Tuning a nanobody against a Bacteroidota zinc ribbon protein

The target is a zinc ribbon domain-containing protein from Bacteroidota, or possibly one domain of it: MEVSMEREQVDYILVYFSYLMTSDEALALRHCTSSEKLATMTEGDREKMTPIYLSKGWLTDEKDALDLLKDGIDRFYQNVAERIMAEHADKVFMNKCPKCGRLARTPKARQCGHCGNEWR

The starting binder is a 126-residue nanobody: QVQLQESGGGLVQAGGSLRLSCAASGNTRFLSVMGWYRQAPGKERELVASILYNGLTNYADSVKGRFTISRDNAKNTVYLQMNSLKPEDTAVYYCAAYRGFDWNRYVDSEDDFDYWGQGTQVTVSS

Folding the sequences together gives this model.
Amino acid sequence: MEVSMEREQVDYILVYFSYLMTSDEALALRHCTSSEKLATMTEGDREKMTPIYLSKGWLTDEKDALDLLKDGIDRFYQNVAERIMAEHADKVFMNKCPKCGRLARTPKARQCGHCGNEWR
Amino acid sequence: QVQLQESGGGLVQAGGSLRLSCAASGNTRFLSVMGWYRQAPGKERELVASILYNGLTNYADSVKGRFTISRDNAKNTVYLQMNSLKPEDTAVYYCAAYRGFDWNRYVDSEDDFDYWGQGTQVTVSS
């Protein structure tokens, strides 16, 4: 049985602890975004731009990076956050409100955005 | 897919002010950098200002002290307050956004931005 992180936790980890992403994860994200951009172009423009994107590292043929995307971008984000917590939990400060237990907006916040509680 | 919609452009006298807004819609997760470019007729598109998710800003030298960029991450909206406007500020202003996690990245090339708005005209009369 697999326990999934909540989206709020995933977003918090990726926004504030993305320096813990691997190079393959960063490459996969860039590839996914670049592919989305290319898909909006005409066939002629896409053919022109694809080799440029490859040369800039905005697209990749690397299997290790592409495999990270095989179940879609939302699953990718989930997997990255789970890997970060599995390998680097000691570096990730989950700033939870001591009163209500909800995750604060940022690692440095001293006030809960949910219940208003303040702490040091 | 992200759509960017600019608003707030128009005609203003020199010395006046305008406030531009750009709202992002669609899959807006992790738009880490948002910004404004401008293009006057016959000129290259140039960076005006950019702002990171964490609030770190970058301005073109020509607008420092006159323009202020800000963002509302909850609404996925970026704003450009333009004060002390000059005729040289006349241009089409484009909103742009970058999806990613390199929060220290200065975005100084338009090729780096993933999404672009349609533009809004700003005209400053003398």
């Amino acid at each position: 049985m697999e326990v999934s992180m909540e989206r709020e936790q995933v977003d918090y980890i990726l926004v504030y602890f993305s320096y813990l992403m691997t190079s393959d994860e960063a490459l996969a994200l860039r590839h996914c975004t670049s592919s989305e951009k290319l898909a909006t172009m005409t066939e002629g423009d896409r053919e022109k731009m694809t080799p440029i994107y490859l040369s800039k590292g905005w697209l990749t043929d690397e299997k290790d990076a592409l495999d990270l995307l095989k179940d879609g971008i939302d699953r990718f984000y989930q997997n990255v956050a789970e890997r970060i917590m599995a390998e680097h939990a000691d570096k990730v400060f989950m700033n939870k409100c001591p009163k209500c237990g909800r995750l604060a907006r940022t690692p440095k916040a001293r006030q809960c955005g949910h219940c208003g509680n303040e702490w040091r | 897919q992200v759509q960017l919609q600019e608003s707030g452009g128009g005609l203003v006298q020199a010395g006046g002010s305008l406030r531009l807004s750009c709202a992002a819609s669609g899959n807006t997760r992790f738009l880490s950098v948002m910004g404004w470019y401008r293009q006057a007729p016959g000129k290259e598109r140039e960076l005006v200002a950019s702002i990171l998710y964490n609030g770190l800003t970058n301005y073109a030298d020509s607008v420092k002290g006159r323009f202020t960029i800000s963002r509302d991450n909850a609404k996925n909206t970026v704003y450009l307050q333009m004060n002390s406007l000059k005729p040289e500020d006349t241009a089409v202003y484009y909103c742009a956004a970058y999806r990613g996690f390199d929060w220290n990245r200065y975005v100084d090339s338009e090729d780096d931005f993933d999404y672009w708005g349609q533009g809004t005209q700003v005209t400053v009369s003398s």

The site is mostly helical. It includes a hydrophobic patch (Leu14, Val15, Met21, Leu29, Tyr77), the polar Ser18, the acids Asp11 and Asp74, a charged stretch (Arg30, Glu36, Lys37) and Trp58 on a loop. The nanobody approaches mainly with its CDR1 and CDR3 loops. Numbering runs sequentially along each chain, without an antibody scheme.

Each mutant is built on and compared with the current lead, initially the starting nanobody. All structures and effects here are model predictions, untested by experiment.

The first mutant is Phe30Trp/Asp111Glu, and computed binding goes down sharply. In CDR1, Phe30 rests against the target's Asp11, Leu14, Val15 and Tyr77, while Asp111 in CDR3 only grazes the surface. The mutant has no reliable pose. Tryptophan may be too bulky for that patch, though either mutation could be responsible.

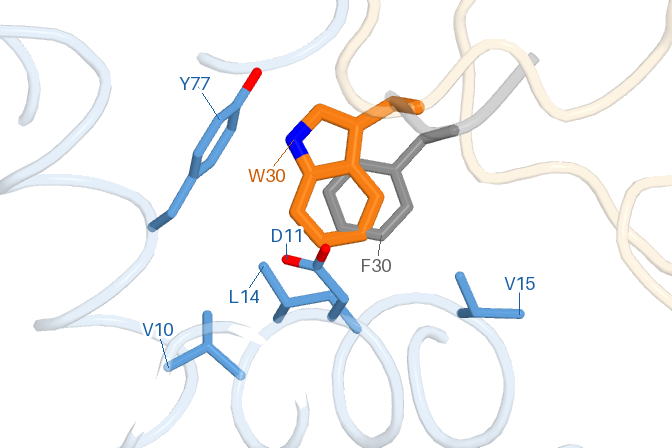
Phe30Trp near target Asp11, Leu14, Val15 and Tyr77, with the old side chain gray, the new one orange and target residues blue. Only one of the repeated predictions is pictured each time, with dashes for its possible hydrogen bonds; only those that persist from model to model count as bonds in the text.

Asp112Glu/Asp114Asn, in CDR3, gives a predicted gain. The salt bridge to target Arg30 passes from position 114 to Glu112, which also leans on target Trp58, a residue Asp112 hardly reached. Asn114 stays against target Thr33. Elsewhere, binder Asp111 gains a backbone hydrogen bond to target Lys37, and binder Tyr98 eases off Arg30. Glutamate's extra reach plausibly helps, but the credit belongs to the pair, which becomes the current lead.

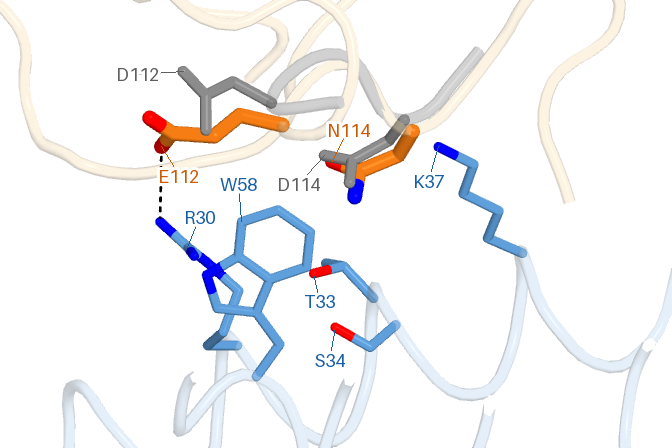
Asp112Glu/Asp114Asn with target Arg30, Thr33, Lys37 and Trp58.

With Phe101Trp/Tyr115Pro, the modelled interaction gets much weaker. In CDR3, Phe101 nestles among target Leu14, Ser18, Met21, Leu29 and Tyr77, and Tyr115 hydrogen-bonds to target Glu36. The mutant cannot be placed confidently. A larger ring may crowd the patch, while proline lacks tyrosine's hydroxyl and constrains the backbone.

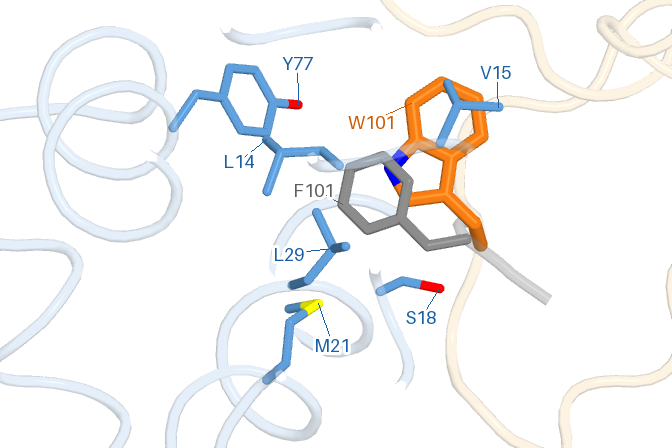
Phe101Trp among target Leu14, Ser18, Met21, Leu29 and Tyr77.

Phe113Asn/Asn114Leu brings a large predicted loss. In the lead, the backbone of Phe113 hydrogen-bonds to target Lys37 and Asn114 touches target Thr33, but their replacements only skim the surface. Binder Asp111 trades its own Lys37 bond for a salt bridge to target Arg30, and binder Arg99 leaves Thr33, suggesting that CDR3 sits differently.

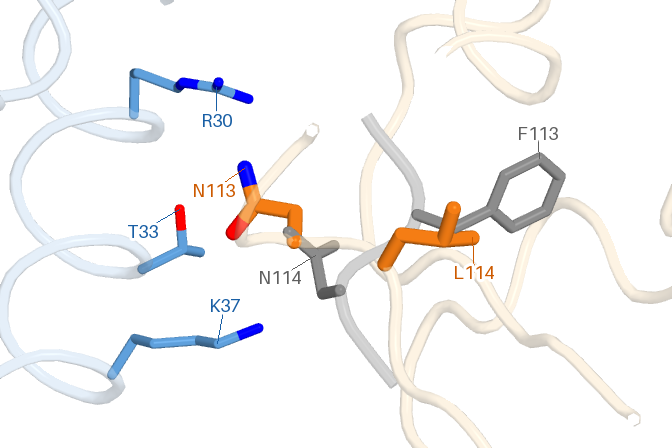
Phe113Asn/Asn114Leu near target Arg30, Thr33 and Lys37, with the old binder overlaid on the new pose.

Next comes Gly100Leu, and predicted affinity decreases steeply. This CDR3 glycine only brushes target Leu29, and with leucine no dependable pose emerges. The position may lack room for a side chain, or the loop may need a backbone shape that glycine adopts easily.

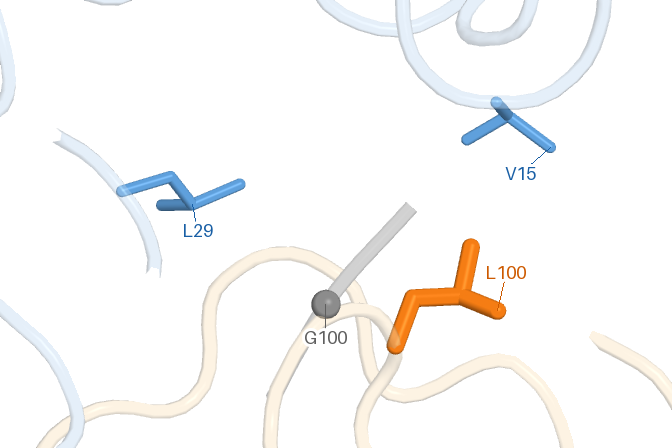
Gly100Leu beside target Val15 and Leu29.

Arg29Tyr sends computed binding far down. The CDR1 arginine forms salt bridges with target Asp11 and Asp74 and lies against target Tyr77 and Arg7, despite the latter's like charge. The mutant's placement is uncertain, but a neutral ring cannot make those salt bridges, which probably explains the loss.

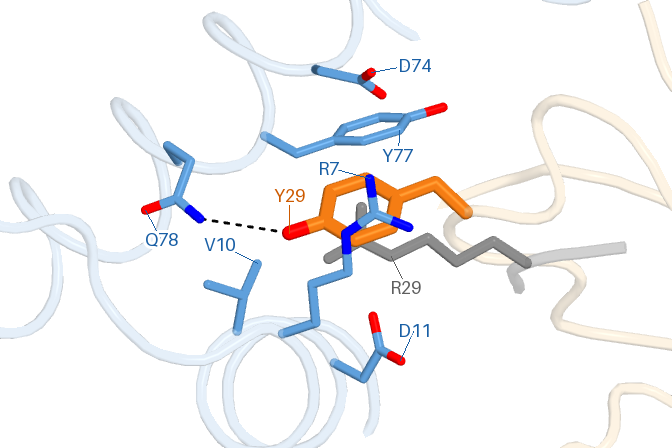
Arg29Tyr with target Arg7, Asp11, Asp74 and Tyr77.

For Arg99His/Tyr115Gln, the predicted loss is large. Both original CDR3 residues hold target Glu36, Arg99 by a salt bridge and Tyr115 by a hydrogen bond, and Arg99 also rests on target Thr33. There is no trustworthy new pose. The shorter replacements may fail to reach the acid, and histidine is usually uncharged.

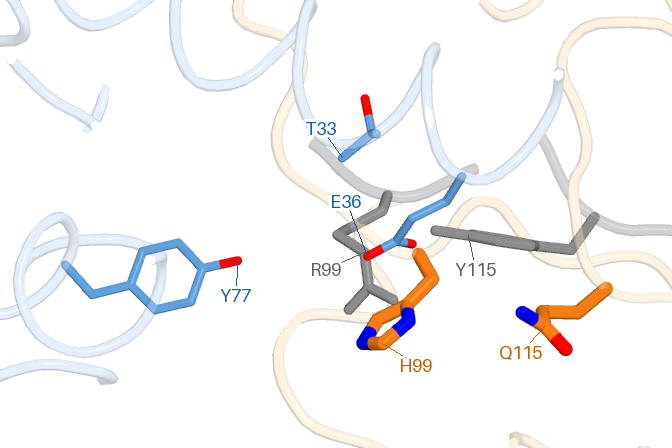
Arg99His/Tyr115Gln near target Thr33, Glu36 and Tyr77.

Phe30His makes the modelled interaction far weaker. Phenylalanine covers target Leu14, Val15 and Tyr77, whereas histidine yields no convincing complex. Its smaller, more polar ring is probably a poor match for this greasy surface. Together with the earlier tryptophan mutant, this suggests a spot particular about both size and polarity.

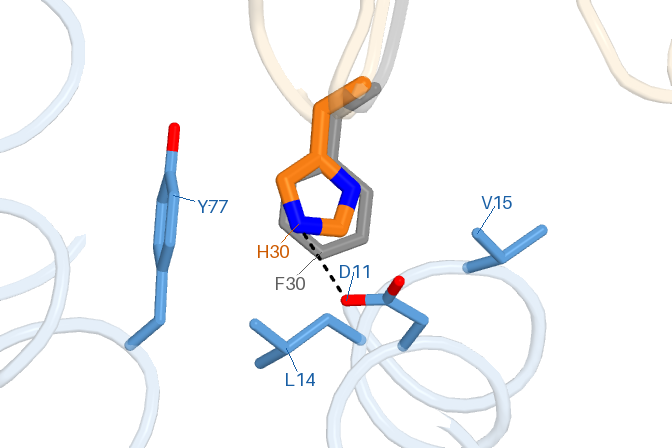
Phe30His against target Asp11, Leu14, Val15 and Tyr77.

With Trp103Tyr/Glu112Asp, predicted affinity decreases. In CDR3, Tyr103 still touches target Val15 but lacks tryptophan's hydrogen bond to that residue's backbone. Shortening Glu112 gives up the salt bridge to target Arg30 and the contact with target Trp58, and now position 114 has no acid to compensate. Either loss could matter.

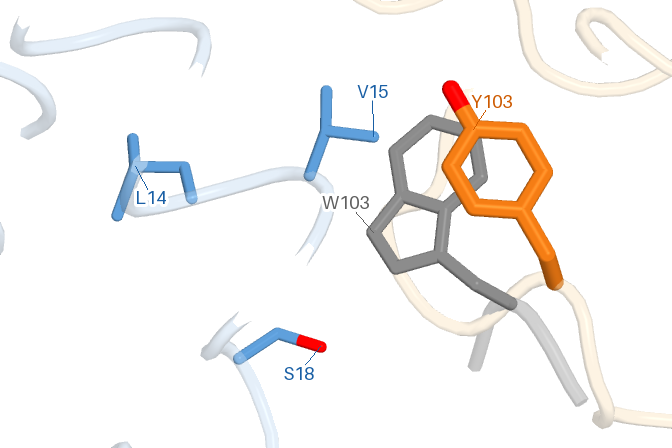
Trp103Tyr beside target Leu14, Val15 and Ser18.

Tyr98Phe leaves computed binding about the same. This CDR3 ring goes from grazing target Arg30 to resting against it. The hydroxyl seems dispensable, but removing it offers no clear advantage, so the lead keeps tyrosine.

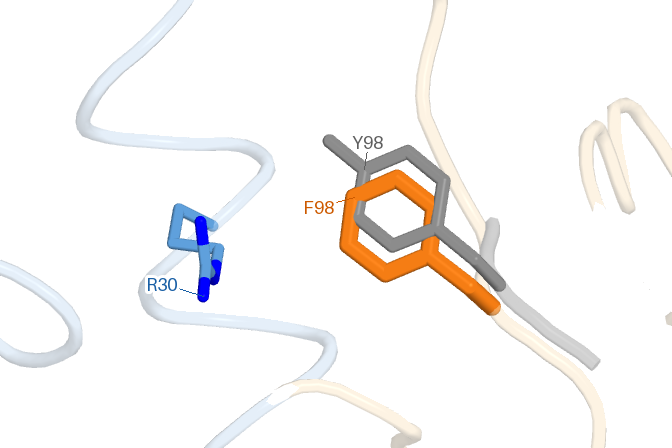
Tyr98Phe next to target Arg30.

Tyr98Gln/Asp111Ile results in a predicted loss. Position 98 remains marginal. Asp111 had a backbone hydrogen bond to target Lys37 and a salt bridge to target Lys56; isoleucine loses both, keeps contact with target Trp58 and adds target Met49 and Tyr53. Binder Asn114 also picks up contacts with target Thr33 and Lys37. These additions may not repay the lost polar bonds, or the loop may miss the ring at 98.

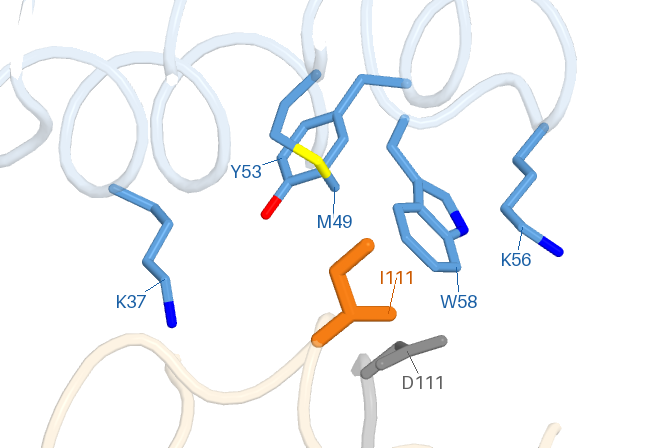
Asp111Ile among target Lys37, Met49, Tyr53, Lys56 and Trp58.

Phe101Leu follows, and predicted affinity increases. Leucine keeps the packing against target Leu14, Met21 and Leu29 and the backbone hydrogen bond to target Ser18, while no longer pressing on Ser18 or target Tyr77. Contacts alone do not explain the gain. Perhaps a smaller hydrophobic side chain settles in more easily, which would fit the earlier result with tryptophan. This mutant becomes the current lead.

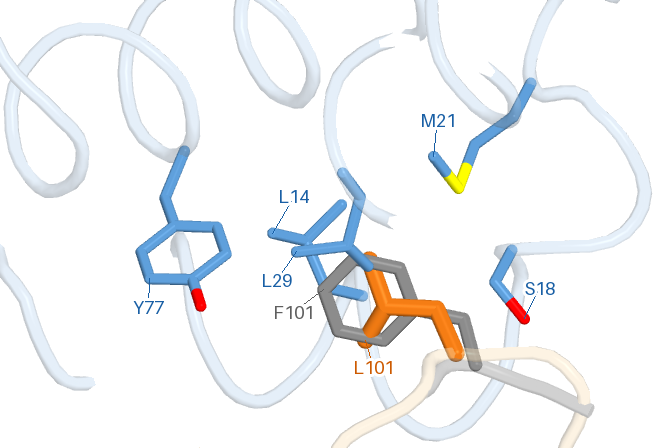
Phe101Leu among target Leu14, Ser18, Met21, Leu29 and Tyr77.

With Asn27Leu, computed binding drops a long way. The CDR1 asparagine only brushes target Ile73 and Asp74, and leucine makes no lasting contact. Over in CDR3, Trp103 loses a hydrogen bond to the backbone of target Leu14, while Asn114 gains one to that of target Thr33. These shifts hardly account for so large an effect; asparagine may help shape CDR1.

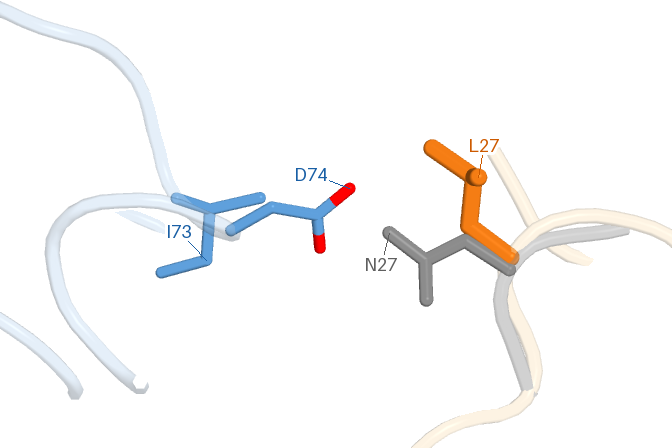
Asn27Leu near target Ile73 and Asp74.

Gly100Arg weakens the modelled interaction greatly. The arginine finds no steady partner, binder Trp103 loses its bond to the target's Leu14 backbone, and binder Asp111 comes off target Trp58. Binder Arg105 also moves away from the like charge of target Arg30, evidently too little compensation. Losses with two such different side chains suggest a need for glycine's small size or flexibility.

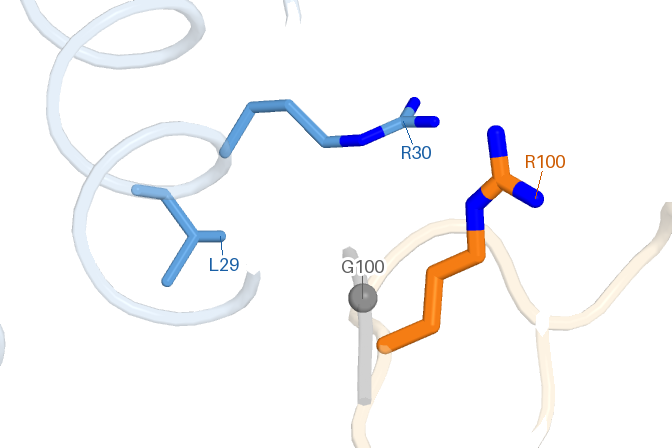
Gly100Arg beside target Leu29 and Arg30.

For Arg29Ile/Phe113Arg, predicted affinity decreases sharply. No pose is reliable, but isoleucine, like tyrosine before it, cannot form salt bridges with target Asp11 and Asp74. Arginine at 113 also puts a positive charge on a residue whose backbone bonded to target Lys37. The two effects cannot be separated.

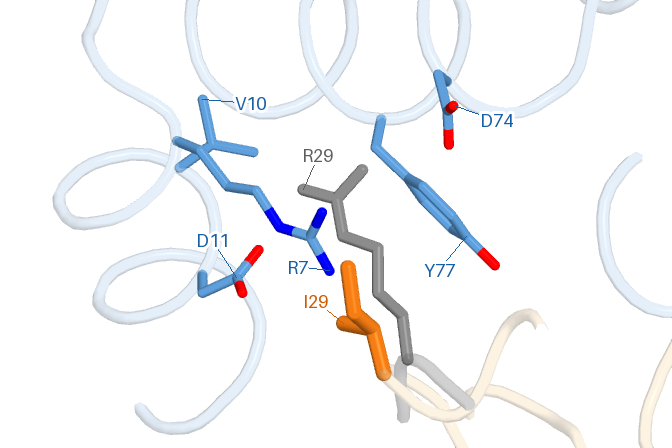
Arg29Ile near target Arg7, Asp11, Asp74 and Tyr77, with the mutant overlaid on the earlier design's pose.

The best design overall is Phe101Leu/Asp112Glu/Asp114Asn, a large predicted gain over the start, with an interface modelled at moderate confidence. Its sequence is: QVQLQESGGGLVQAGGSLRLSCAASGNTRFLSVMGWYRQAPGKERELVASILYNGLTNYADSVKGRFTISRDNAKNTVYLQMNSLKPEDTAVYYCAAYRGLDWNRYVDSEDEFNYWGQGTQVTVSS

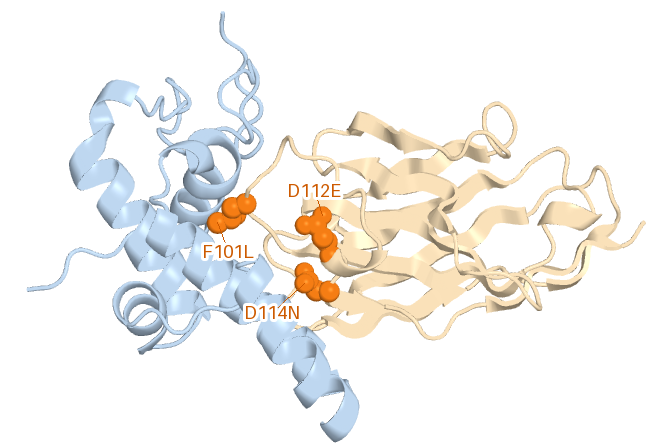
The whole final complex, with the target pale blue, the binder pale orange and the side chains of Phe101Leu/Asp112Glu/Asp114Asn as orange spheres.

Around the target's hydrophobic patch, the predictions favor nonpolar side chains of carefully matched size. Binder Phe30 covers target Leu14, Val15 and Tyr77, and leucine is preferred to phenylalanine at binder position 101. Binder Trp103 adds hydrogen bonds to the target backbone, and binder Tyr53, never varied, rests on target Val15.

Elsewhere they favor long side chains with complementary charges: binder Arg29 for target Asp11 and Asp74, binder Arg99 for target Glu36, and binder Glu112, accompanied by Asn114, for target Arg30. Binder Tyr115 also holds Glu36, while the backbones of binder Asp111 and Phe113 engage target Lys37.

The clearest things to avoid in the binder are removing the charge at 29, putting a polar ring at 30, adding bulk at Gly100 and replacing Asn27 with leucine. Tryptophan at 30 or 101 and changes at 99, 113 or 115 also look unfavorable, though they appear only in double mutants. As Gly100 and Asn27 show, a residue that scarcely meets the target can still matter greatly to predicted binding.